Student: The target is 8-oxo-dGTP diphosphatase from Bacteriovorax sp. Seq25_V: MASLIDYAQQTGQLFKKCVEKHMRKFISFAMPIRTSREGITFYFQERKEAGALDGKLEFPGGKIEINESPVEACIREFEEEVGPRIAEPRFLQFSIDQFDYEDRQVQLYSFYLEVTDEDQFTDSLISKFIPFEMMKNEVIKLNLLDANFSIVMKFLEFKKSNIIGA

The starting minibinder is: NNEDEALRINQKMEKLAKKIEKVFEKIEKVLKKMEGSDDEKDIEEFKKLLKELKELLEKFIELFKEYEKIQEKRNQ

Structure prediction before any mutation:
């Protein structure tokens, strides 16, 4: 009897750990931005945690929960982390990206939000202007995590094409 | 598209995984009751929980296979 109880407990814990390790994590996040002809201002949060990631710039976002769409998770995480509940149409989906690390697999749904002078929430964020000229060098200076670096660079190319081609 | 399909299957798998975890917890509890007695109701509950666990695991495995197929398409 005692050995069956231990076996059931250990099997349940193993199942939970296996699911957590082998299933992809699905994340939504939002890039608050201000567009100009010369470049893009990004609005970041500063990561607060002990260790190597402390002080890293990141965008508001988090895990897509059971029964949420990517944009619903984006709205919820933005409200929790930044403050305001932003209307869905203001969030424009930019891309879906996969990043496979040794210990986890992630799928990222990136959104962006053009901010206005009426958006008071930018006062609590860290603004960084990235000119289209020399943009790779400027983004490198931000020391972003690899996934954020990749998505920001892709977004800058997207906006550069649309603004210069217009 | 394959990305949105992967999310939907993953959400079904998470929901099912939570049900499986609850069944493991119920199994632990009924086994603890059976340490103190051979009550026929507890033995029957244990058998019922094992059948439920089997059915849930079978569904989880089917979803996992479908998930793997979608991941293989995305890598090609």
């Amino acid at each position: 009897m005692a050995s069956l109880i231990d076996y059931a407990q250990q099997t349940g814990q193993l199942f939970k750990k296996c699911v957590e390790k082998h299933m992809r994590k699905f994340i939504s996040f939002a890039m608050p931005i201000r567009t100009s002809r010369e470049g893009i201002t990004f609005y970041f949060q500063e990561r607060k945690e002990a260790g190597a990631l402390d002080g890293k710039l990141e965008f508001p976002g988090g895990k897509i929960e059971i029964n949420e769409s990517p944009v619903e998770a984006c709205i919820r995480e933005f409200e929790e982390e930044v403050g305001p509940r932003i209307a869905e149409p203001r969030f424009l989906q930019f891309s879906i990206d996969q990043f496979d690390y040794e210990d986890r697999q992630v799928q990222l749904y990136s959104f962006y939000l053009e901010v206005t002078d009426e958006d008071q929430f930018t006062d609590s964020l860290i603004s960084k202007f990235i000119p289209f000229e020399m943009m790779k060098n400027e983004v490198i200076k931000l020391n972003l995590l690899d996934a954020n670096f990749s998505i920001v660079m892709k977004f800058l190319e997207f906006k550069k094409s649309n603004i210069i081609g217009a | 598209n394959n990305e949105d399909e992967a999310l939907r299957i993953n959400q079904k798998m998470e929901k099912l995984a939570k049900k499986i975890e609850k069944v493991f917890e119920k199994i632990e509890k009924v086994l603890k009751k059976m340490e103190g007695s051979d009550d026929e109701k507890d033995i029957e509950e244990f058998k019922k929980l094992l059948k439920e666990l089997k059915e849930l695991l079978e569904k989880f495995i089917e979803l996992f296979k479908e998930y793997e197929k979608i991941q293989e398409k995305r890598n090609q």

Tutor: All structures and mutation effects here are inferred from a model's predictions, not measured.

Student: The first step is N10Q/E28I. Binder N10 rests on target F26, and binder E28 on target Q9. What happens?

Tutor: Predicted affinity rises, and this becomes the reference. Q10 adds contact with target M23 and R24, hydrogen bonding to the R24 backbone, while I28 covers target A8 as well as Q9. Longer reach and extra nonpolar packing could both help.

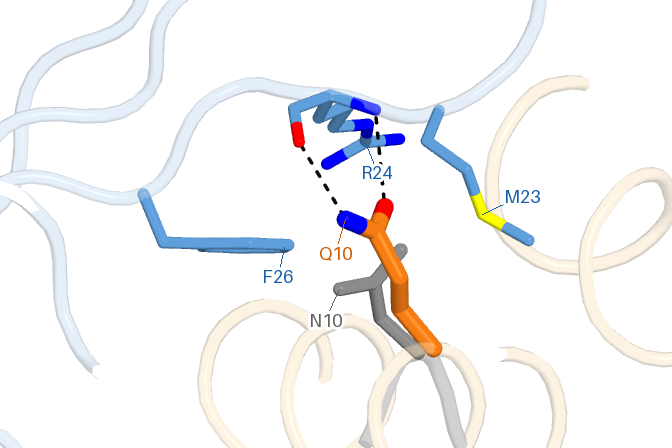
N10Q beside target M23, R24 and F26, with the old side chain gray, the new one orange and target residues blue. Only one of the repeated predictions is pictured each time, with dashes for its possible hydrogen bonds; a bond that most other predictions lack is treated as absent in the text.

Student: What about Q11A/K32Q? Binder Q11 touches target I66 and hydrogen bonds to the backbone of E65 and E68; binder K32 lies against target I5.

Tutor: The pair is far less likely to bind, by the model, and is dropped. No reliable pose emerges. Alanine cannot make glutamine's side-chain hydrogen bonds, but K32Q may contribute too.

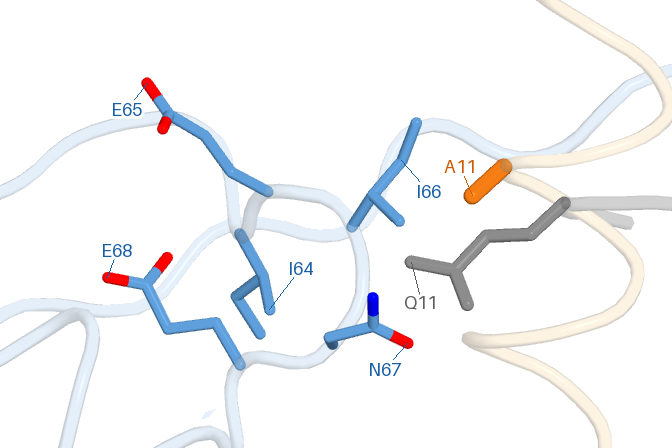
Q11A with target I64, E65, I66, N67 and E68.

Student: And E3L/E35K? Binder E3 touches target I96 and Q107, with backbone hydrogen bonds to Q107 and Y109. Binder E35, in the loop, grazes target M1 and I5.

Tutor: Predicted affinity hardly moves, so the reference stays. L3 keeps those contacts except the Y109 bond, and K35 meets target M1. Neither acidic group seems essential.

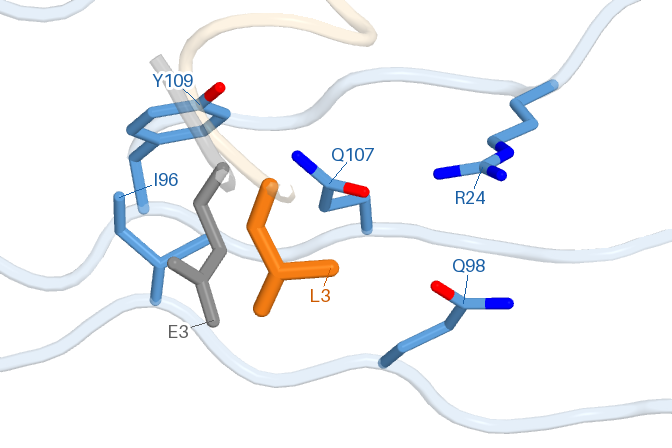
E3L with target R24, I96, Q98, Q107 and Y109.

Student: Next is E3L/D4N/D38P/Q71I. Besides E3 on target I96 and Q107, binder D4 brushes target I96 and Y109, D38 has no lasting contact, and Q71 hydrogen bonds to target R24.

Tutor: This is predicted to stabilize the complex, and all four are carried forward. L3 now sits on target F26, I64 and P70, and N4 hydrogen bonds to the target's N67 backbone. P38 stays clear, and I71 only skims target R24 and F26. The hydrophobic patch plausibly suits leucine, but E3L brought no gain earlier, so the combination seems to matter.

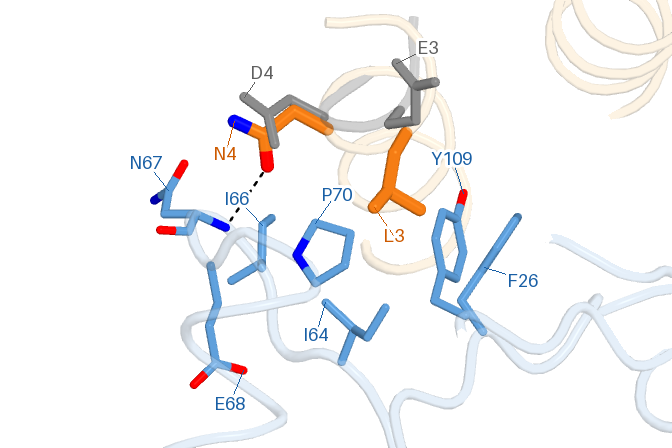
E3L/D4N with target F26, I64, I66, N67, E68, P70 and Y109, the old binder overlaid on the new pose.

Student: How does F24K/E35K/L57F/Y67K fare? Binder F24 covers target T11 and G12, E35 touches target M1, L57 meets target F15, and Y67 hydrogen bonds to the target's R24 backbone.

Tutor: Predicted affinity falls sharply, and the set is discarded. F57 still meets target F15, but all the new lysines make only glancing contact. Losing a ring over the target's small G12, or the tyrosine's hydrogen bond, could explain it.

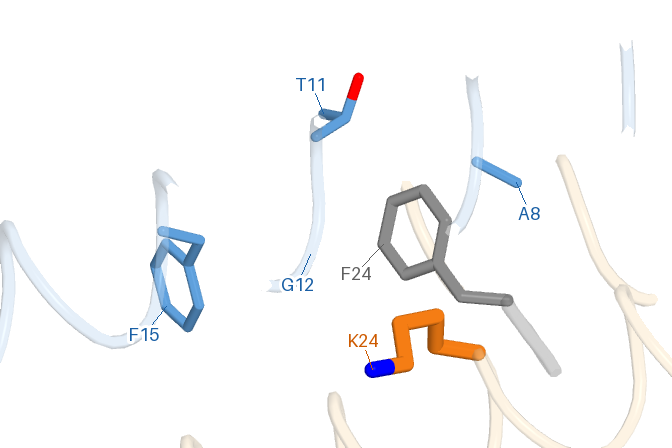
F24K with target A8, T11, G12 and F15.

Student: Then I28Y/F64L, where binder I28 sits on target A8 and Q9, and binder F64 on target H22?

Tutor: The calculation strongly disfavors it, so the reference holds. Y28 trades target A8 for I5, L64 still touches target H22, and binder F60 loses target M23. Tyrosine may be too bulky beside A8, or leucine a poor substitute for a ring against histidine.

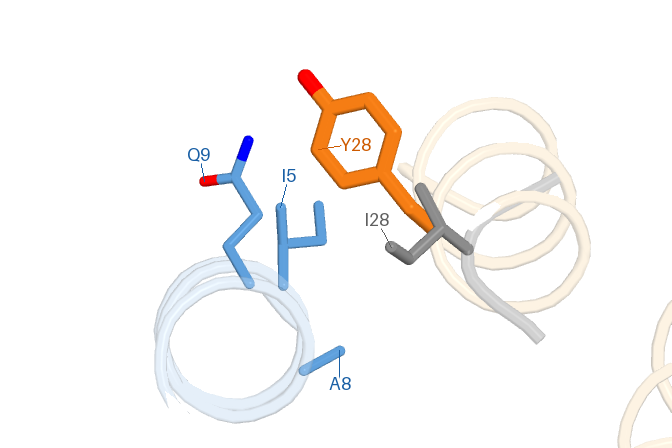
I28Y with target I5, A8 and Q9.

Student: What of L3V/L7W? Binder L3 occupies the target's F26, I64 and P70 patch, and binder L7 touches target F26 and I66.

Tutor: These are predicted to weaken binding greatly and are not kept. W7 spreads over target F26, I64, E68 and S69, V3 moves to target I96, and binder N4 loses its bond to target N67. The large ring may push the helix's start out of place.

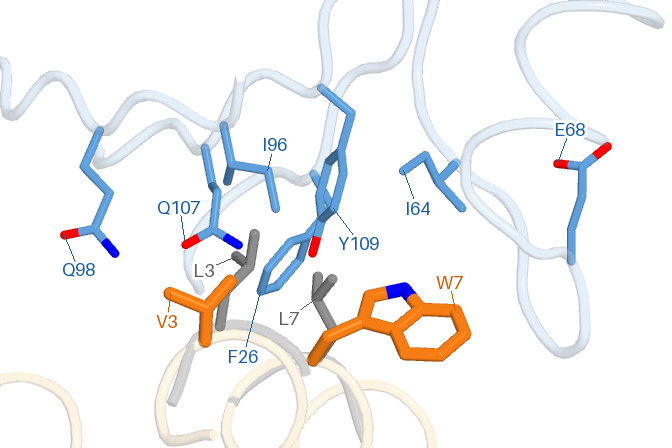
L3V/L7W with target F26, I64, E68, I96, Q98, Q107 and Y109, the old binder overlaid on the new pose.

Student: Now E14Q/L57W. Binder E14 lies on target M23, and binder L57 on target F15.

Tutor: The model makes this less likely to bind, and it is set aside. Q14 adds target I66 and W57 retains F15, but binder L3 leaves its patch for target I96 and Q107. Extra bulk at 57 might shift the binder, though the local contacts show no clear cause.

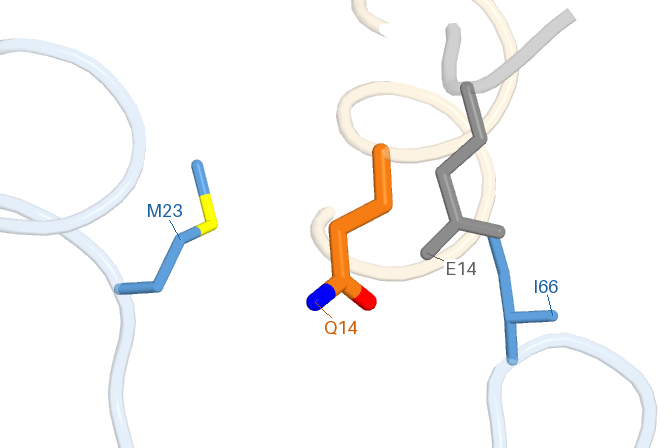
E14Q with target M23 and I66.

Student: And Q10R/F60W? Binder Q10 touches target M23 and bonds to the R24 backbone; binder F60 contacts target F15, V19 and M23.

Tutor: Predicted affinity drops, leaving the reference in place. R10 preserves glutamine's contacts, while W60 loses target M23. Tryptophan may fit less well, or arginine's charge may be unwelcome near target R24.

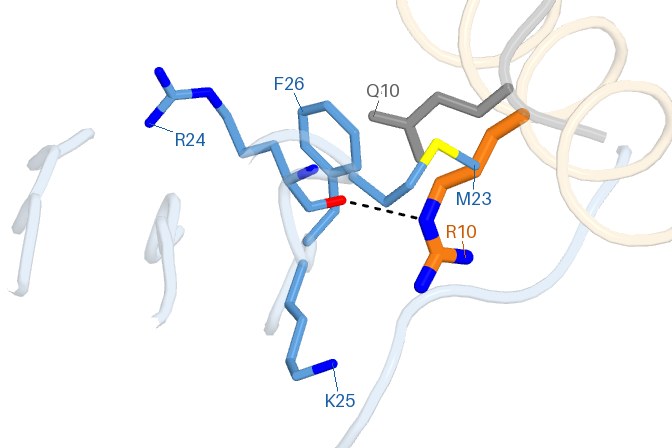
Q10R with target M23, R24, K25 and F26.

Student: Next comes L7I/Y67W, changing the binder leucine on target F26 and I66 and the tyrosine bonded to the target's R24 backbone.

Tutor: It is disfavored by the calculation and left behind. I7 keeps both partners, but W67 only grazes target H22 and R24. As with lysine there, the missing hydroxyl is a plausible cost.

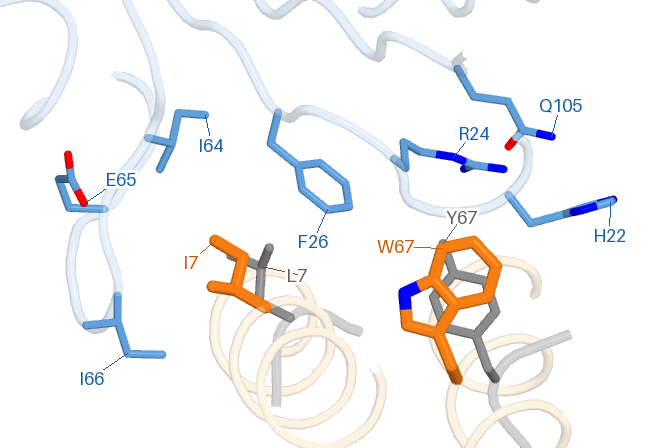
L7I/Y67W with target H22, R24, F26, I64, E65, I66 and Q105.

Student: What about L3K/L7D/Q11G/K32D? The binder's leucines cover target F26, I64, I66 and P70, Q11 now just brushes target I66, and K32 touches target I5.

Tutor: This is predicted to destabilize the complex severely, and nothing is retained. The model finds no dependable pose. Charges facing a hydrophobic patch are probably costly, and glycine tends to loosen a helix.

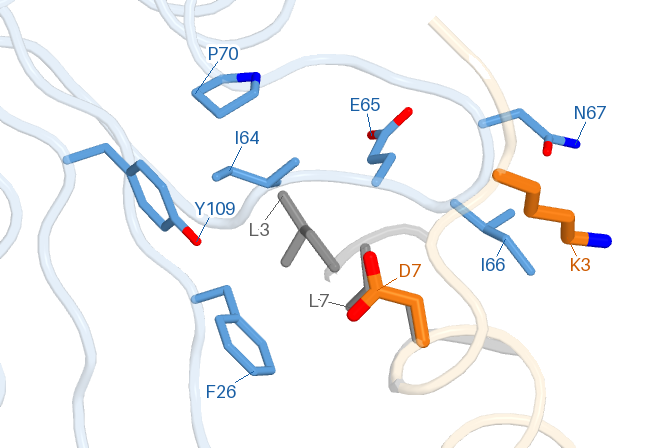
L3K/L7D with target F26, I64, E65, I66, N67, P70 and Y109, the variant overlaid on the earlier design's pose.

Student: Then Q10S/I71L? Binder Q10 has its contacts with target M23 and R24, while binder I71 skims target R24 and F26.

Tutor: Binding is predicted to weaken, so the reference stands. L71 settles against target R24, but S10 touches only target F26, and binder L3 slips toward target I96 and Q107. Serine is probably too short to reach M23.

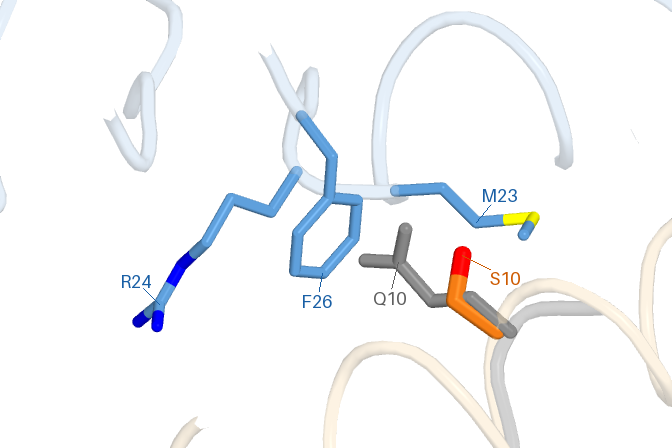
Q10S with target M23, R24 and F26, the old binder overlaid on the new pose.

Student: How about R74I/N75D, in the second helix? Binder R74 hydrogen bonds to target Q107, and binder N75 to target Q98.

Tutor: The calculation favors this pair, which becomes the reference. I74 rests on target F26, and D75 keeps the Q98 bond while forming a salt bridge with target R24. Swapping a positive charge for a negative one near that arginine likely helps, as may covering the ring.

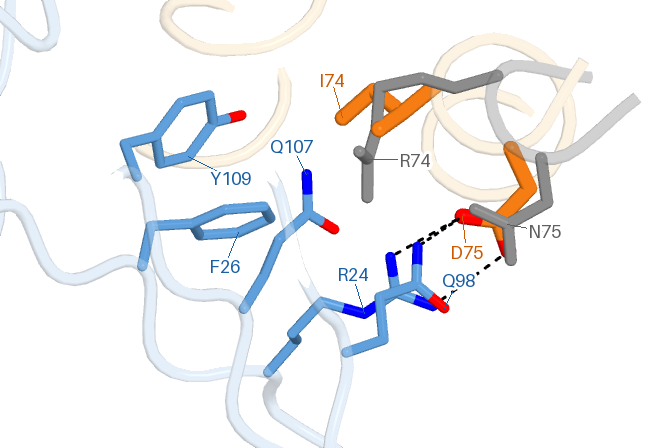
R74I/N75D with target R24, F26, Q98, Q107 and Y109.

Student: And Q10M/F64Y, with binder Q10 on target M23 and the R24 backbone, and binder F64 on target H22?

Tutor: Predicted affinity is essentially level, and the reference is unchanged. M10 touches target M23 and F26 without the hydrogen bond, so packing may substitute for it. Y64 keeps a ring against target H22.

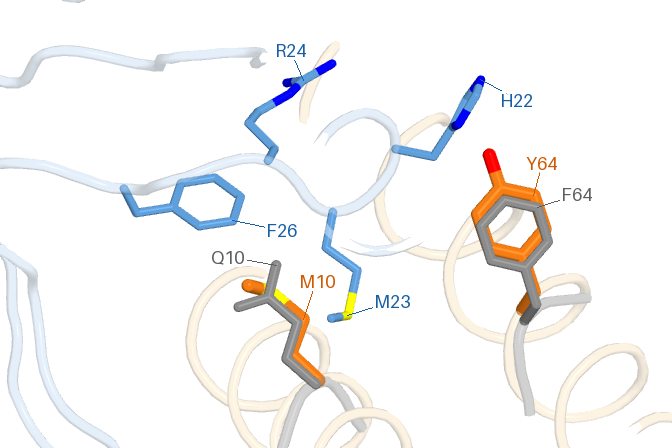
Q10M/F64Y with target H22, M23, R24 and F26.

Student: Now L3W/Q11M. Binder L3 sits on target F26, I64 and P70, and binder Q11 against target I66.

Tutor: The variant is less likely to bind, by the model, and is dropped. W3 extends to target E68 and S69, M11 stays on target I66, and binder D75 loses its bond to target Q98. A wider footprint need not be a better fit, though the cause is unclear.

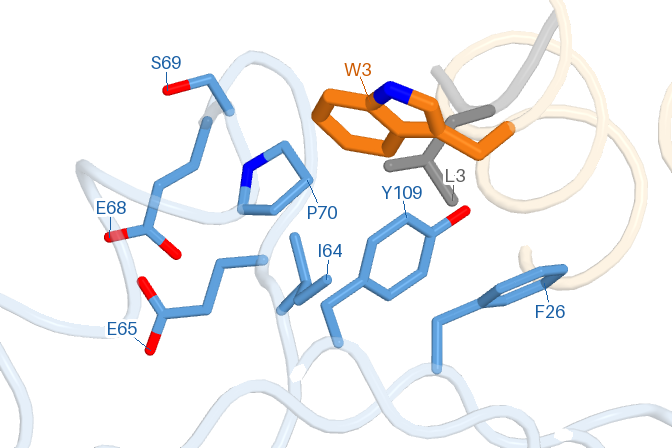
L3W with target F26, I64, E65, E68, S69, P70 and Y109.

Student: What does F60G/D75N do? Binder F60 lies on target F15 and V19; binder D75 pairs with target R24 and bonds to Q98.

Tutor: Predicted affinity plunges, so neither is kept. G60 makes no lasting contact, and N75 retains target Q98 but loses the salt bridge. Earlier references managed with N75, which suggests that removing the ring costs more.

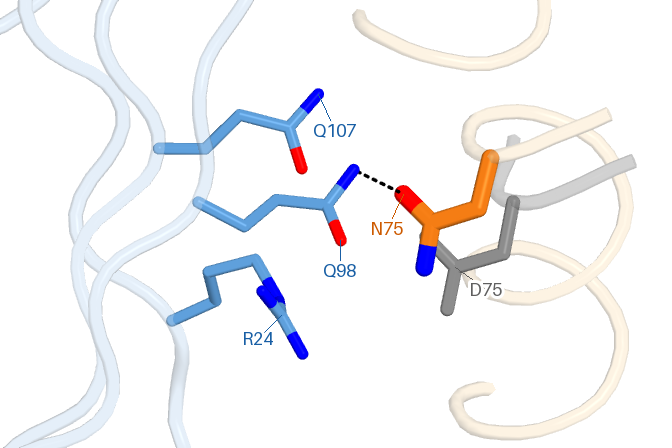
D75N with target R24, Q98 and Q107.

Student: And E14K/F64Y, with binder E14 against target M23 and binder F64 against target H22?

Tutor: The calculation sees no real difference, and the reference remains. Both contacts persist. Position 14 probably touches methionine through its carbon chain, so its charge matters little.

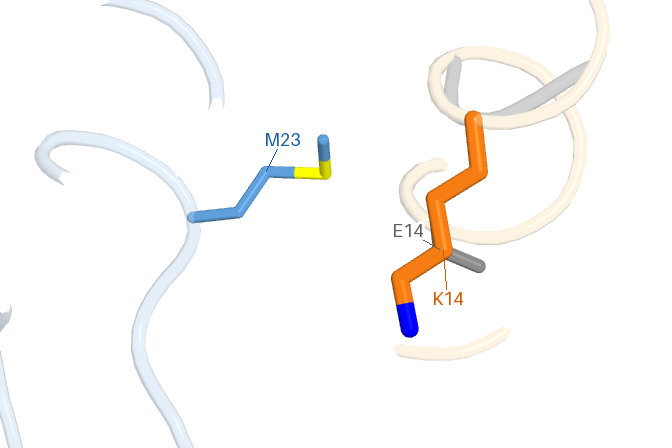
E14K with target M23.

Student: What about I71E/I74M? Binder I71 leans on target R24, and binder I74 on target F26.

Tutor: This is predicted to destabilize the complex and is not adopted. E71 forms a salt bridge with target R24 and M74 stays on F26, but binder D75 loses its bond to target Q98. A second acid may compete with D75, or flexible methionine may fit less snugly.

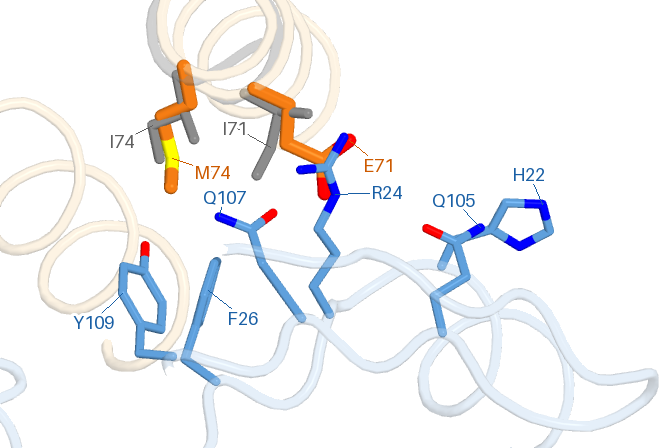
I71E/I74M with target H22, R24, F26, Q105, Q107 and Y109.

Student: Which design comes out best?

Tutor: The one carrying E3L/D4N/N10Q/E28I/D38P/Q71I/R74I/N75D, which has a confidently modelled interface and is predicted to bind far better than the start: NNLNEALRIQQKMEKLAKKIEKVFEKIIKVLKKMEGSPDEKDIEEFKKLLKELKELLEKFIELFKEYEKIIEKIDQ

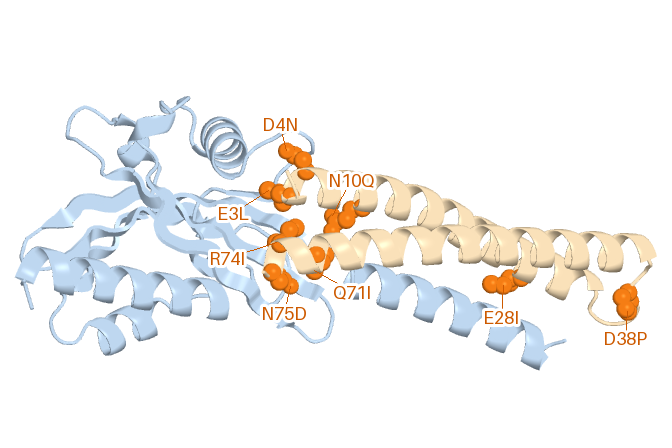
The whole final complex, target pale blue and binder pale orange, with side chains that differ from the start as orange spheres.

Student: So what does this target want from a binder?

Tutor: Mutations came in groups, so individual preferences are inferences. The predictions favor medium-sized hydrophobic side chains on target F26, I64, I66 and P70, supplied by binder L3, L7 and I74. Along the target's helices they favor binder I28 on A8, F24 over G12, L57 and F60 on F15, and phenylalanine or tyrosine at 64 against H22.

Around target M23 and R24, they favor a long, uncharged residue at binder position 10, Y67 bonding to the backbone, and D75 providing a salt bridge. Binder N4 adds a hydrogen bond at target N67, while positions 14 and 35 appear tolerant of charge reversal.

The predictions disfavor variants that put charges on the hydrophobic patch, remove the rings at binder positions 24 or 60, shorten 10 or 11, or add a second acid at 71. Tryptophan at 3, 7, 57, 60 or 67 appears only in disfavored designs, so matching the surface seems to count for more than adding bulk.